An aspartate in a loop just beyond a helix marked the binding site on the target, a bacterial heavy-metal-associated domain-containing protein. The starting binder, an antibody Fv, reached this acidic side chain with arginines from both its heavy and light chains. All structures and binding effects described here were computed, not measured.

Target sequence: MAKVTFNIPDISCGHCEQTIIKALQPLDGVRKVTVDIPSKQAEVDYDDTRITVERMKEVLTGADYPAISVQPGPRENSLSSRVAGRSCCGA

Starting antibody, numbered sequentially along each chain: VH: EVQLVESGGALVQPGRSLRLSCAASGFTFSDLGMHWVRQAPGKGLEWVSGIGPSTGITGYADSVKGRFTISRDNAKNSLYLQVNSLRAEDTALYYCVKRVIERDPSTGYYSDVAYWGQGTLVTVSS VL: DIVMTQFPLSLPVTPGEPASISCRSSQSLVELALGNLVDWYLQKPGQSPQLLIYLVDDRASGVPDRFSGSGSGTDFTLKISRVEAEDVGVYYCMQGGDVRTFGQGTRLEIK

Predicted structure:
């Protein structure tokens, strides 16, 4: 699970928000799309094993809302916290 | 209401260049970008190129990449297409297209609309 | 490039009857993660094209509700619930990826 923020200067209204959500939400691996109209940003929670940031940028461009820049967010799952001692006691 | 008027089409020999222009007028709530779409005589539509309104991000069809350059002058409310190294297969009516958001006064909802010009004819013939 | 193939290429219709036009992409737009960015356009005789439907099923401003769109993945459909004489023309689907591609067109005619 990963998070990315797209800077999309052409966002101006709720219609823009609805269009962006409709374009991205159905993509395999996209879990949540949040648009902030004042900051002209779209934040996407996604599975980075199923979809790439570059693919989402291509979709945004096709929907007429190209991103001029991208800011990666912190990953929700941290592998460093998964110290599961399951192996020591045998079957 | 948006109006688009294309110009610059001509009869030219292969290998020559032209600059196509599109003058846009009229008020819109929001501008979603402009495009060139061409239609060869008796044929269907082919997307050629697009440019974003505030970003200036461009796109091109593979058939024209490297030969055509789209540009936009927001101060003059104009769209351009520099068409270089013209080939017979570039013969077409070239449309200027502007995509916008409009409010439908009867419903109060916003929706997309695309305005198209009348086209400018480019003929590439030996 | 994604190829959009329309069926039928010619569609004679009796006024007042429904019409259906299909558009098939050469690859699934969902599986390629391109999104369902499918538009429909009408070019009436002697006119420039006009946008009817965008994003599969959203009607453009001013388009009557007898026009509707549907589909996902590879198969997309435009329906006209009751054809009127003013609906005559050539209908094009388009996929809206980075490189946009139109179908070859469907000519709708009154019988």

The starting antibody served as the first baseline. Heavy-chain G52S added a small polar side chain in CDR-H2, where glycine had made no steady target contact. With this change, predicted affinity climbed. The serine hydrogen-bonded to target Asp10 and packed against target Pro66, probably making use of vacant space. Meanwhile, target Asp64, the loop aspartate, traded its salt bridge with heavy-chain Arg99 for a hydrogen bond with heavy-chain His35. This design became the baseline.

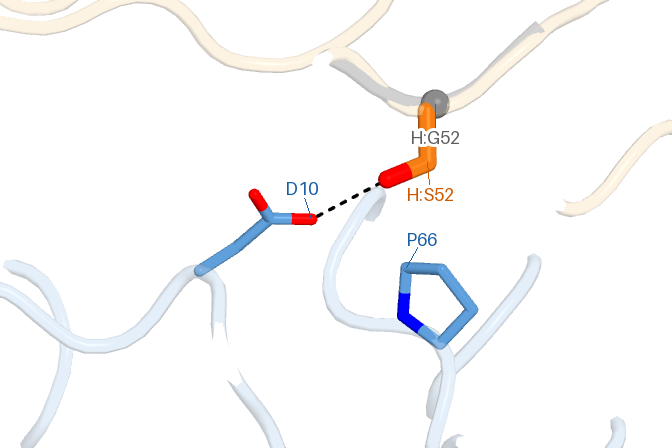
Heavy-chain G52S is shown with target Asp10 and Pro66, the old residue in gray, the new in orange and the target in blue. In every panel, a dashed line is a polar contact in that particular model; a bond that most other predictions lack is treated as absent in the text.

Light-chain G35I replaced a CDR-L1 glycine that had grazed target Leu27. Modelled in complex, the variant seemed no different as a binder. Isoleucine lay against target Pro26 and Leu27, but this extra nonpolar contact brought no evident benefit and was not kept.

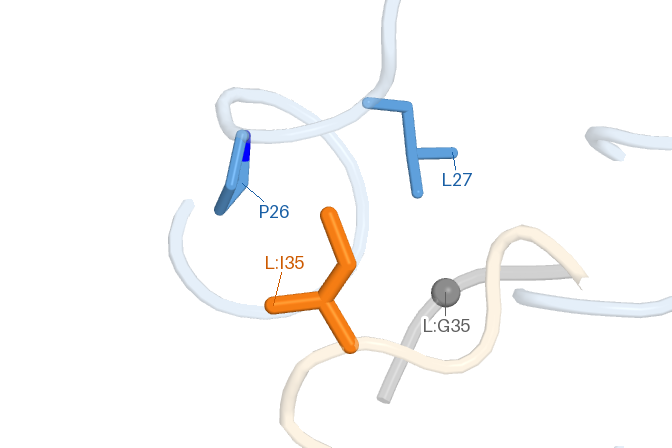
Light-chain G35I is shown with target Pro26 and Leu27.

Heavy-chain H35A+T55S came with light-chain L37D. The histidine had bonded to target Asp64, the threonine had touched target Pro9 and Ile68, and the leucine had covered target Val59, Gly62 and Ala63. Predicted association was strongly disfavored relative to the baseline, and no reliable binding arrangement emerged. Burying a charge against that nonpolar patch was plausibly costly, although the other changes could have contributed.

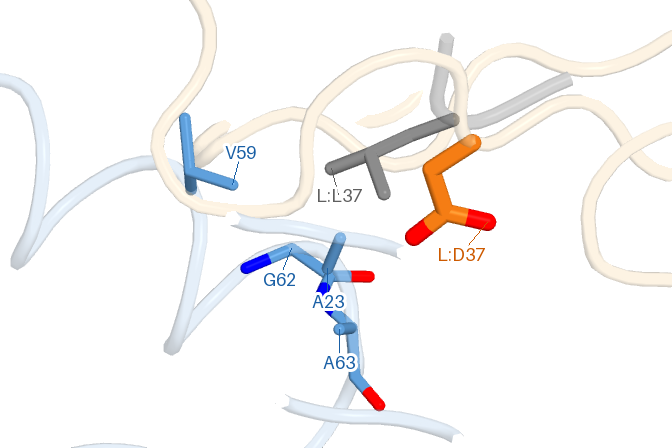
Light-chain L37D, superimposed on the earlier pose, appears with target Ala23, Val59, Gly62 and Ala63.

Light-chain G35S+G96R replaced the glycine near target Leu27 and a CDR-L3 glycine with no steady contact. The variant's predicted grip tightened. The serine found no lasting partner, whereas the arginine formed a salt bridge with target Asp64 and a hydrogen bond to the backbone of target Gly62. Heavy-chain Arg99 regained its salt bridge, while heavy-chain His35 and Ser52 lost their hydrogen bonds. Added positive charge beside the aspartate was the likely benefit, though neither change was tested alone. Both were carried forward.

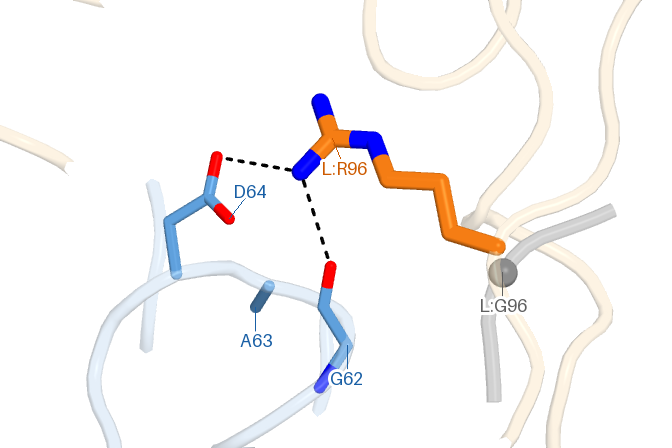
Light-chain G96R is shown with target Gly62, Ala63 and Asp64.

Heavy-chain S52G removed the serine, which now only brushed target Pro66, while light-chain V30Y replaced a valine without steady contact. Where these changes were made, computed affinity was preserved. The glycine made no lasting contact, and the tyrosine just reached target Pro26. Having lost its hydrogen bond, the serine had perhaps become dispensable. The baseline stood.

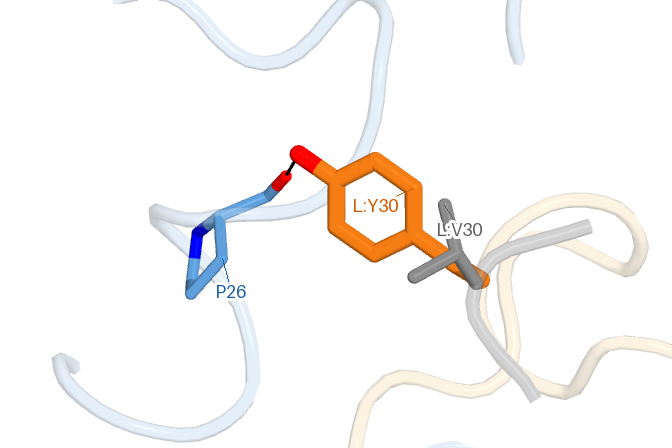
Light-chain V30Y is shown with target Pro26.

Heavy-chain F29Q+I101L accompanied light-chain Y54L. The phenylalanine had no steady contact in this baseline, while the isoleucine and the framework tyrosine both rested against target His15. The modelled variant seemed a weaker binder. Heavy-chain Leu101 kept that contact, but light-chain Leu54 only skimmed target Lys22, suggesting that the histidine preferred an aromatic neighbor.

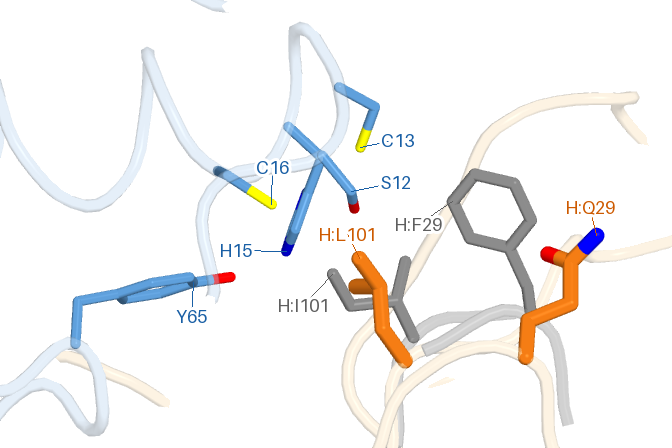
Heavy-chain F29Q+I101L is shown with target Ser12, Cys13, His15, Cys16 and Tyr65.

Light-chain A33P+L55Q+R96N changed an alanine against target Leu27 and Arg55, a leucine against target Lys22, and the arginine bridging to target Asp64. For this binder, computed association was less favorable than for the baseline. Glutamine added a hydrogen bond to the backbone of target Thr19, but proline lost the alanine's contacts and asparagine merely rested on target Gly62. The lost packing and salt bridge probably outweighed the gain.

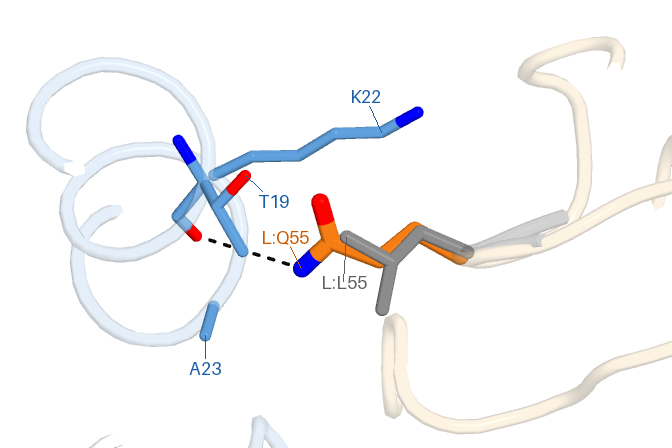
Light-chain L55Q is shown with target Thr19, Lys22 and Ala23.

Light-chain N36Y+Y54H+R96Y replaced an asparagine bonded to the backbone of target Lys22, the tyrosine beside target His15, and the same arginine. The predicted grip loosened. Light-chain Tyr36 met target Pro26, light-chain Tyr96 covered target Gly62 and Ala63, and the new histidine scarcely reached target Thr19. Aromatic packing apparently could not replace the polar bonds surrendered.

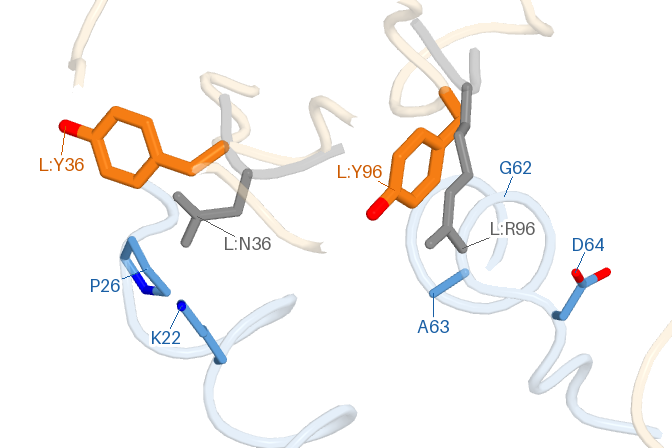
Light-chain N36Y+R96Y is shown with target Lys22, Pro26, Gly62, Ala63 and Asp64.

Light-chain L37H altered only the CDR-L1 leucine over target Val59, Gly62 and Ala63. Predicted affinity fell sharply. Histidine still touched the valine and glycine but not the alanine, and light-chain Arg100 lost its hydrogen bond to the backbone of target Gly62. This helical surface offered little to a polar ring and probably suited an aliphatic side chain better.

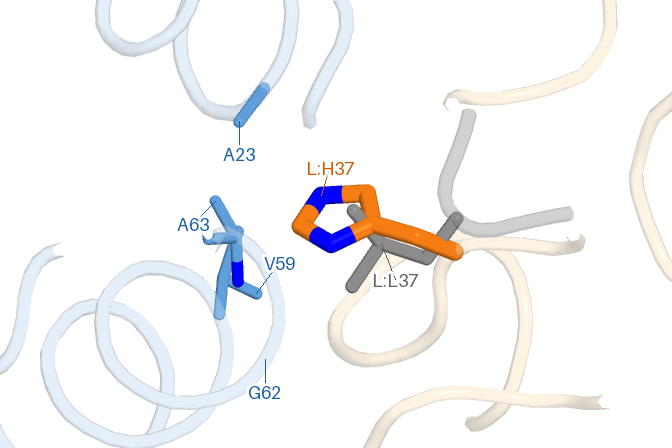
Light-chain L37H is shown with target Ala23, Val59, Gly62 and Ala63.

Heavy-chain L32F+S111L replaced a CDR-H1 leucine nestled against target Asp64 and Tyr65, and a serine grazing target His15. In the modelled complex, this appeared a much weaker binder. Neither new residue held a contact, and heavy-chain Arg99 lost its salt bridge to target Asp64. The phenyl ring may have been too bulky for the leucine's place.

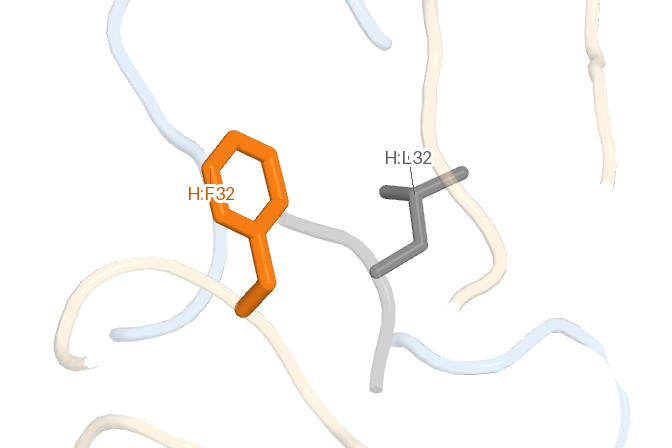
Heavy-chain L32F is shown with the old binder superimposed on the new pose and no target residue near enough to draw.

Heavy-chain S30V+L32Y changed that leucine again, along with a serine lightly touching target Ser12. Association was predicted to be far less favorable than for the baseline. Neither replacement engaged the target, the heavy-chain Arg99 bridge again disappeared, and heavy-chain Tyr110 lost its backbone hydrogen bond to target His15. This strengthened the case against a ring at heavy-chain position 32, although neither aromatic was tried alone.

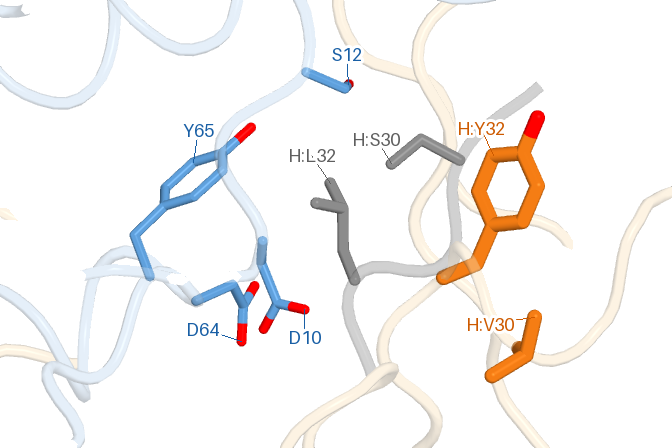
Heavy-chain S30V+L32Y is shown with target Asp10, Ser12, Asp64 and Tyr65.

Light-chain E31L removed a CDR-L1 charge that had no steady target partner. The computed grip neither tightened nor loosened. Leucine also made no contact, consistent with a position outside the interface, and the baseline was retained.

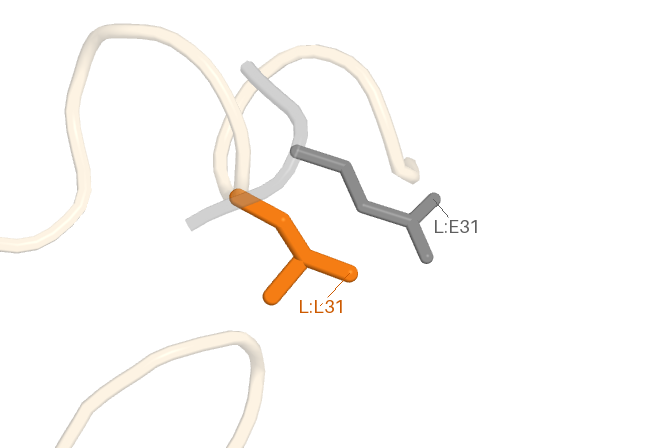
Light-chain E31L is shown with no target residue close enough to draw.

Heavy-chain Y110S was combined with light-chain L55Y+R96F. The original residues had engaged target His15, Lys22 and Asp64, respectively. With these changes, expected affinity dropped steeply. The antibody could not be placed with confidence, perhaps because several anchors had been disturbed at once.

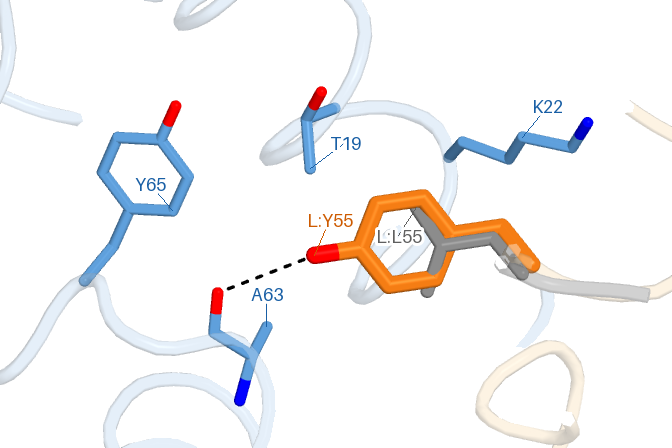
Light-chain L55Y is shown with target Thr19, Lys22, Ala63 and Tyr65.

Heavy-chain I57L joined light-chain A33G+D98L. The isoleucine had touched target Pro66, the alanine had met target Leu27 and Arg55, and the aspartate had sat near the like charge of target Glu58. Modelled with the target, the variant seemed a stronger binder. Heavy-chain Leu57 packed against target Thr61, light-chain Leu98 had no steady contact, and the glycine made only glancing ones. Nearby, light-chain Leu34 settled against target Arg55, and light-chain Ser35 bonded to the backbone of target Ala23. Relief of repulsion and a closer CDR-L1 fit were both plausible causes. All three changes entered the baseline.

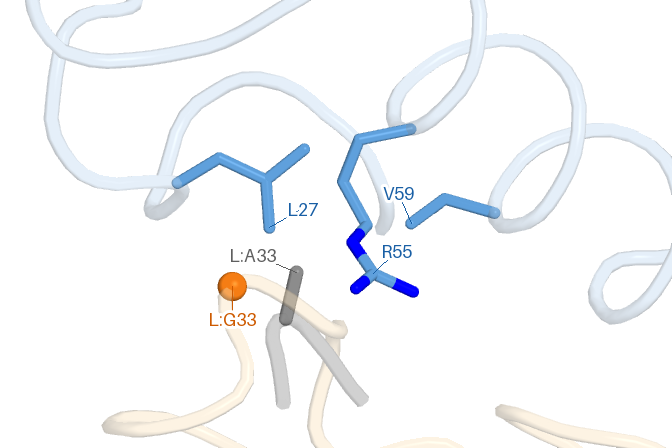
Light-chain A33G is shown with target Leu27, Arg55 and Val59.

Heavy-chain F29M+S111R came with light-chain D57K. In this baseline the phenylalanine lay against target Cys13, the serine brushed target His15, and the aspartate paired with target Lys22. Predicted association was disfavored relative to the baseline. The methionine and new lysine held no contacts, and the arginine only grazed target His15. Reversing a charge beside target Lys22 probably hurt, as the lost aromatic packing may have.

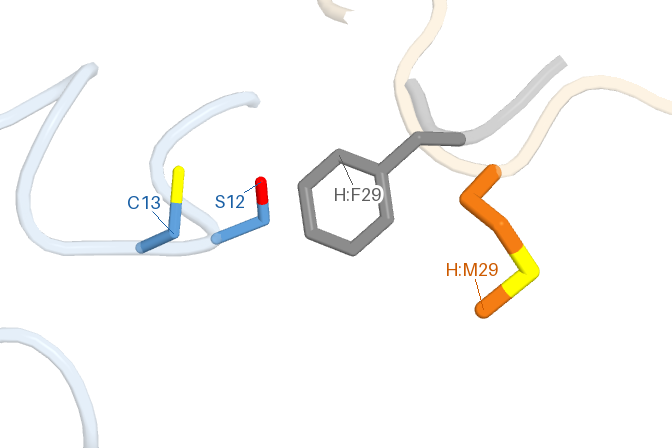
Heavy-chain F29M is shown with target Ser12 and Cys13.

Light-chain L32E+D58L+R100S changed a leucine whose backbone bonded to target Arg55, and salt-bridge partners of target Lys22 and Asp64. The modelled grip loosened greatly. Glutamate preserved the backbone bond, but the new leucine only packed against target Lys22 and serine found no partner. Losing the charge pairs was the likeliest explanation.

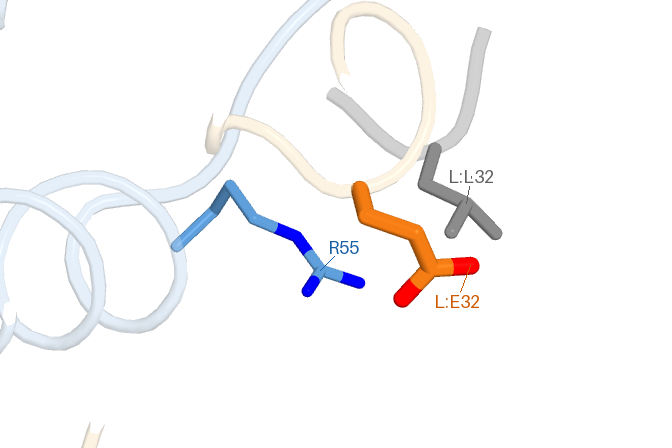
Light-chain L32E is shown with target Arg55.

Light-chain L34E+L37S+R100V replaced the leucine against target Arg55, the leucine over target Gly62 and Ala63, and an arginine paired with target Asp64. Here predicted affinity fell far below the baseline. No dependable complex emerged, so the likely cause, a combined loss of nonpolar cover and charge pairing, could only be inferred from the old contacts.

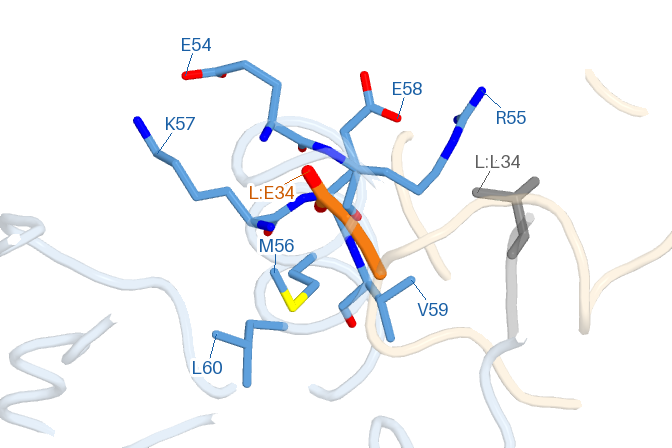
Light-chain L34E, superimposed on the earlier pose, appears with target residues Glu54 through Leu60.

The best design overall carried heavy-chain G52S+I57L and light-chain A33G+G35S+G96R+D98L. It was predicted to bind far better than the starting antibody, with a confidently modelled interface.

Final sequence: VH: EVQLVESGGALVQPGRSLRLSCAASGFTFSDLGMHWVRQAPGKGLEWVSGISPSTGLTGYADSVKGRFTISRDNAKNSLYLQVNSLRAEDTALYYCVKRVIERDPSTGYYSDVAYWGQGTLVTVSS VL: DIVMTQFPLSLPVTPGEPASISCRSSQSLVELGLSNLVDWYLQKPGQSPQLLIYLVDDRASGVPDRFSGSGSGTDFTLKISRVEAEDVGVYYCMQRGLVRTFGQGTRLEIK

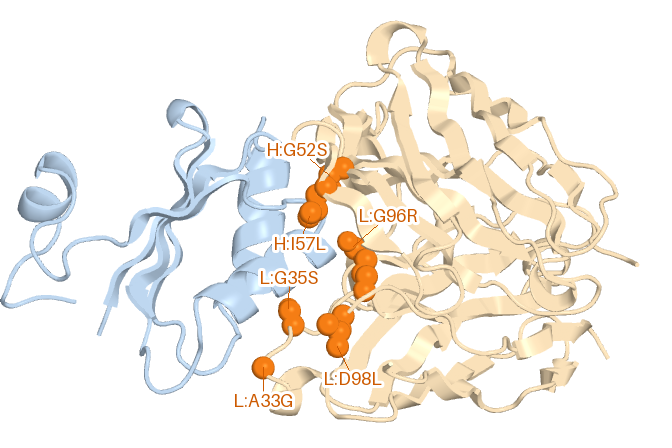
The whole final complex is shown with the target in pale blue, the binder in pale orange and side chains differing from the start as orange spheres.

Taken together, the predictions favored complementary charges: arginines at heavy-chain 99 and light-chain 96 and 100 around target Asp64, and aspartates at light-chain 57 and 58 beside target Lys22. They favored leucine at light-chain 37 over target Gly62 and Ala63, and at heavy-chain 32 against target Asp64 and Tyr65. The preferred design also kept heavy-chain Ile101, Tyr110 and Asp112 and light-chain Tyr54 around target His15, with small residues at light-chain 33 and 35 and no acid at light-chain 98 facing target Glu58. The changes to avoid were polar residues at light-chain 37, aromatic rings at heavy-chain 32, and replacement of the salt-bridging side chains. Of these preferences, the one at light-chain 37 had the most direct support, since the others rested on combined changes or modelled contacts alone.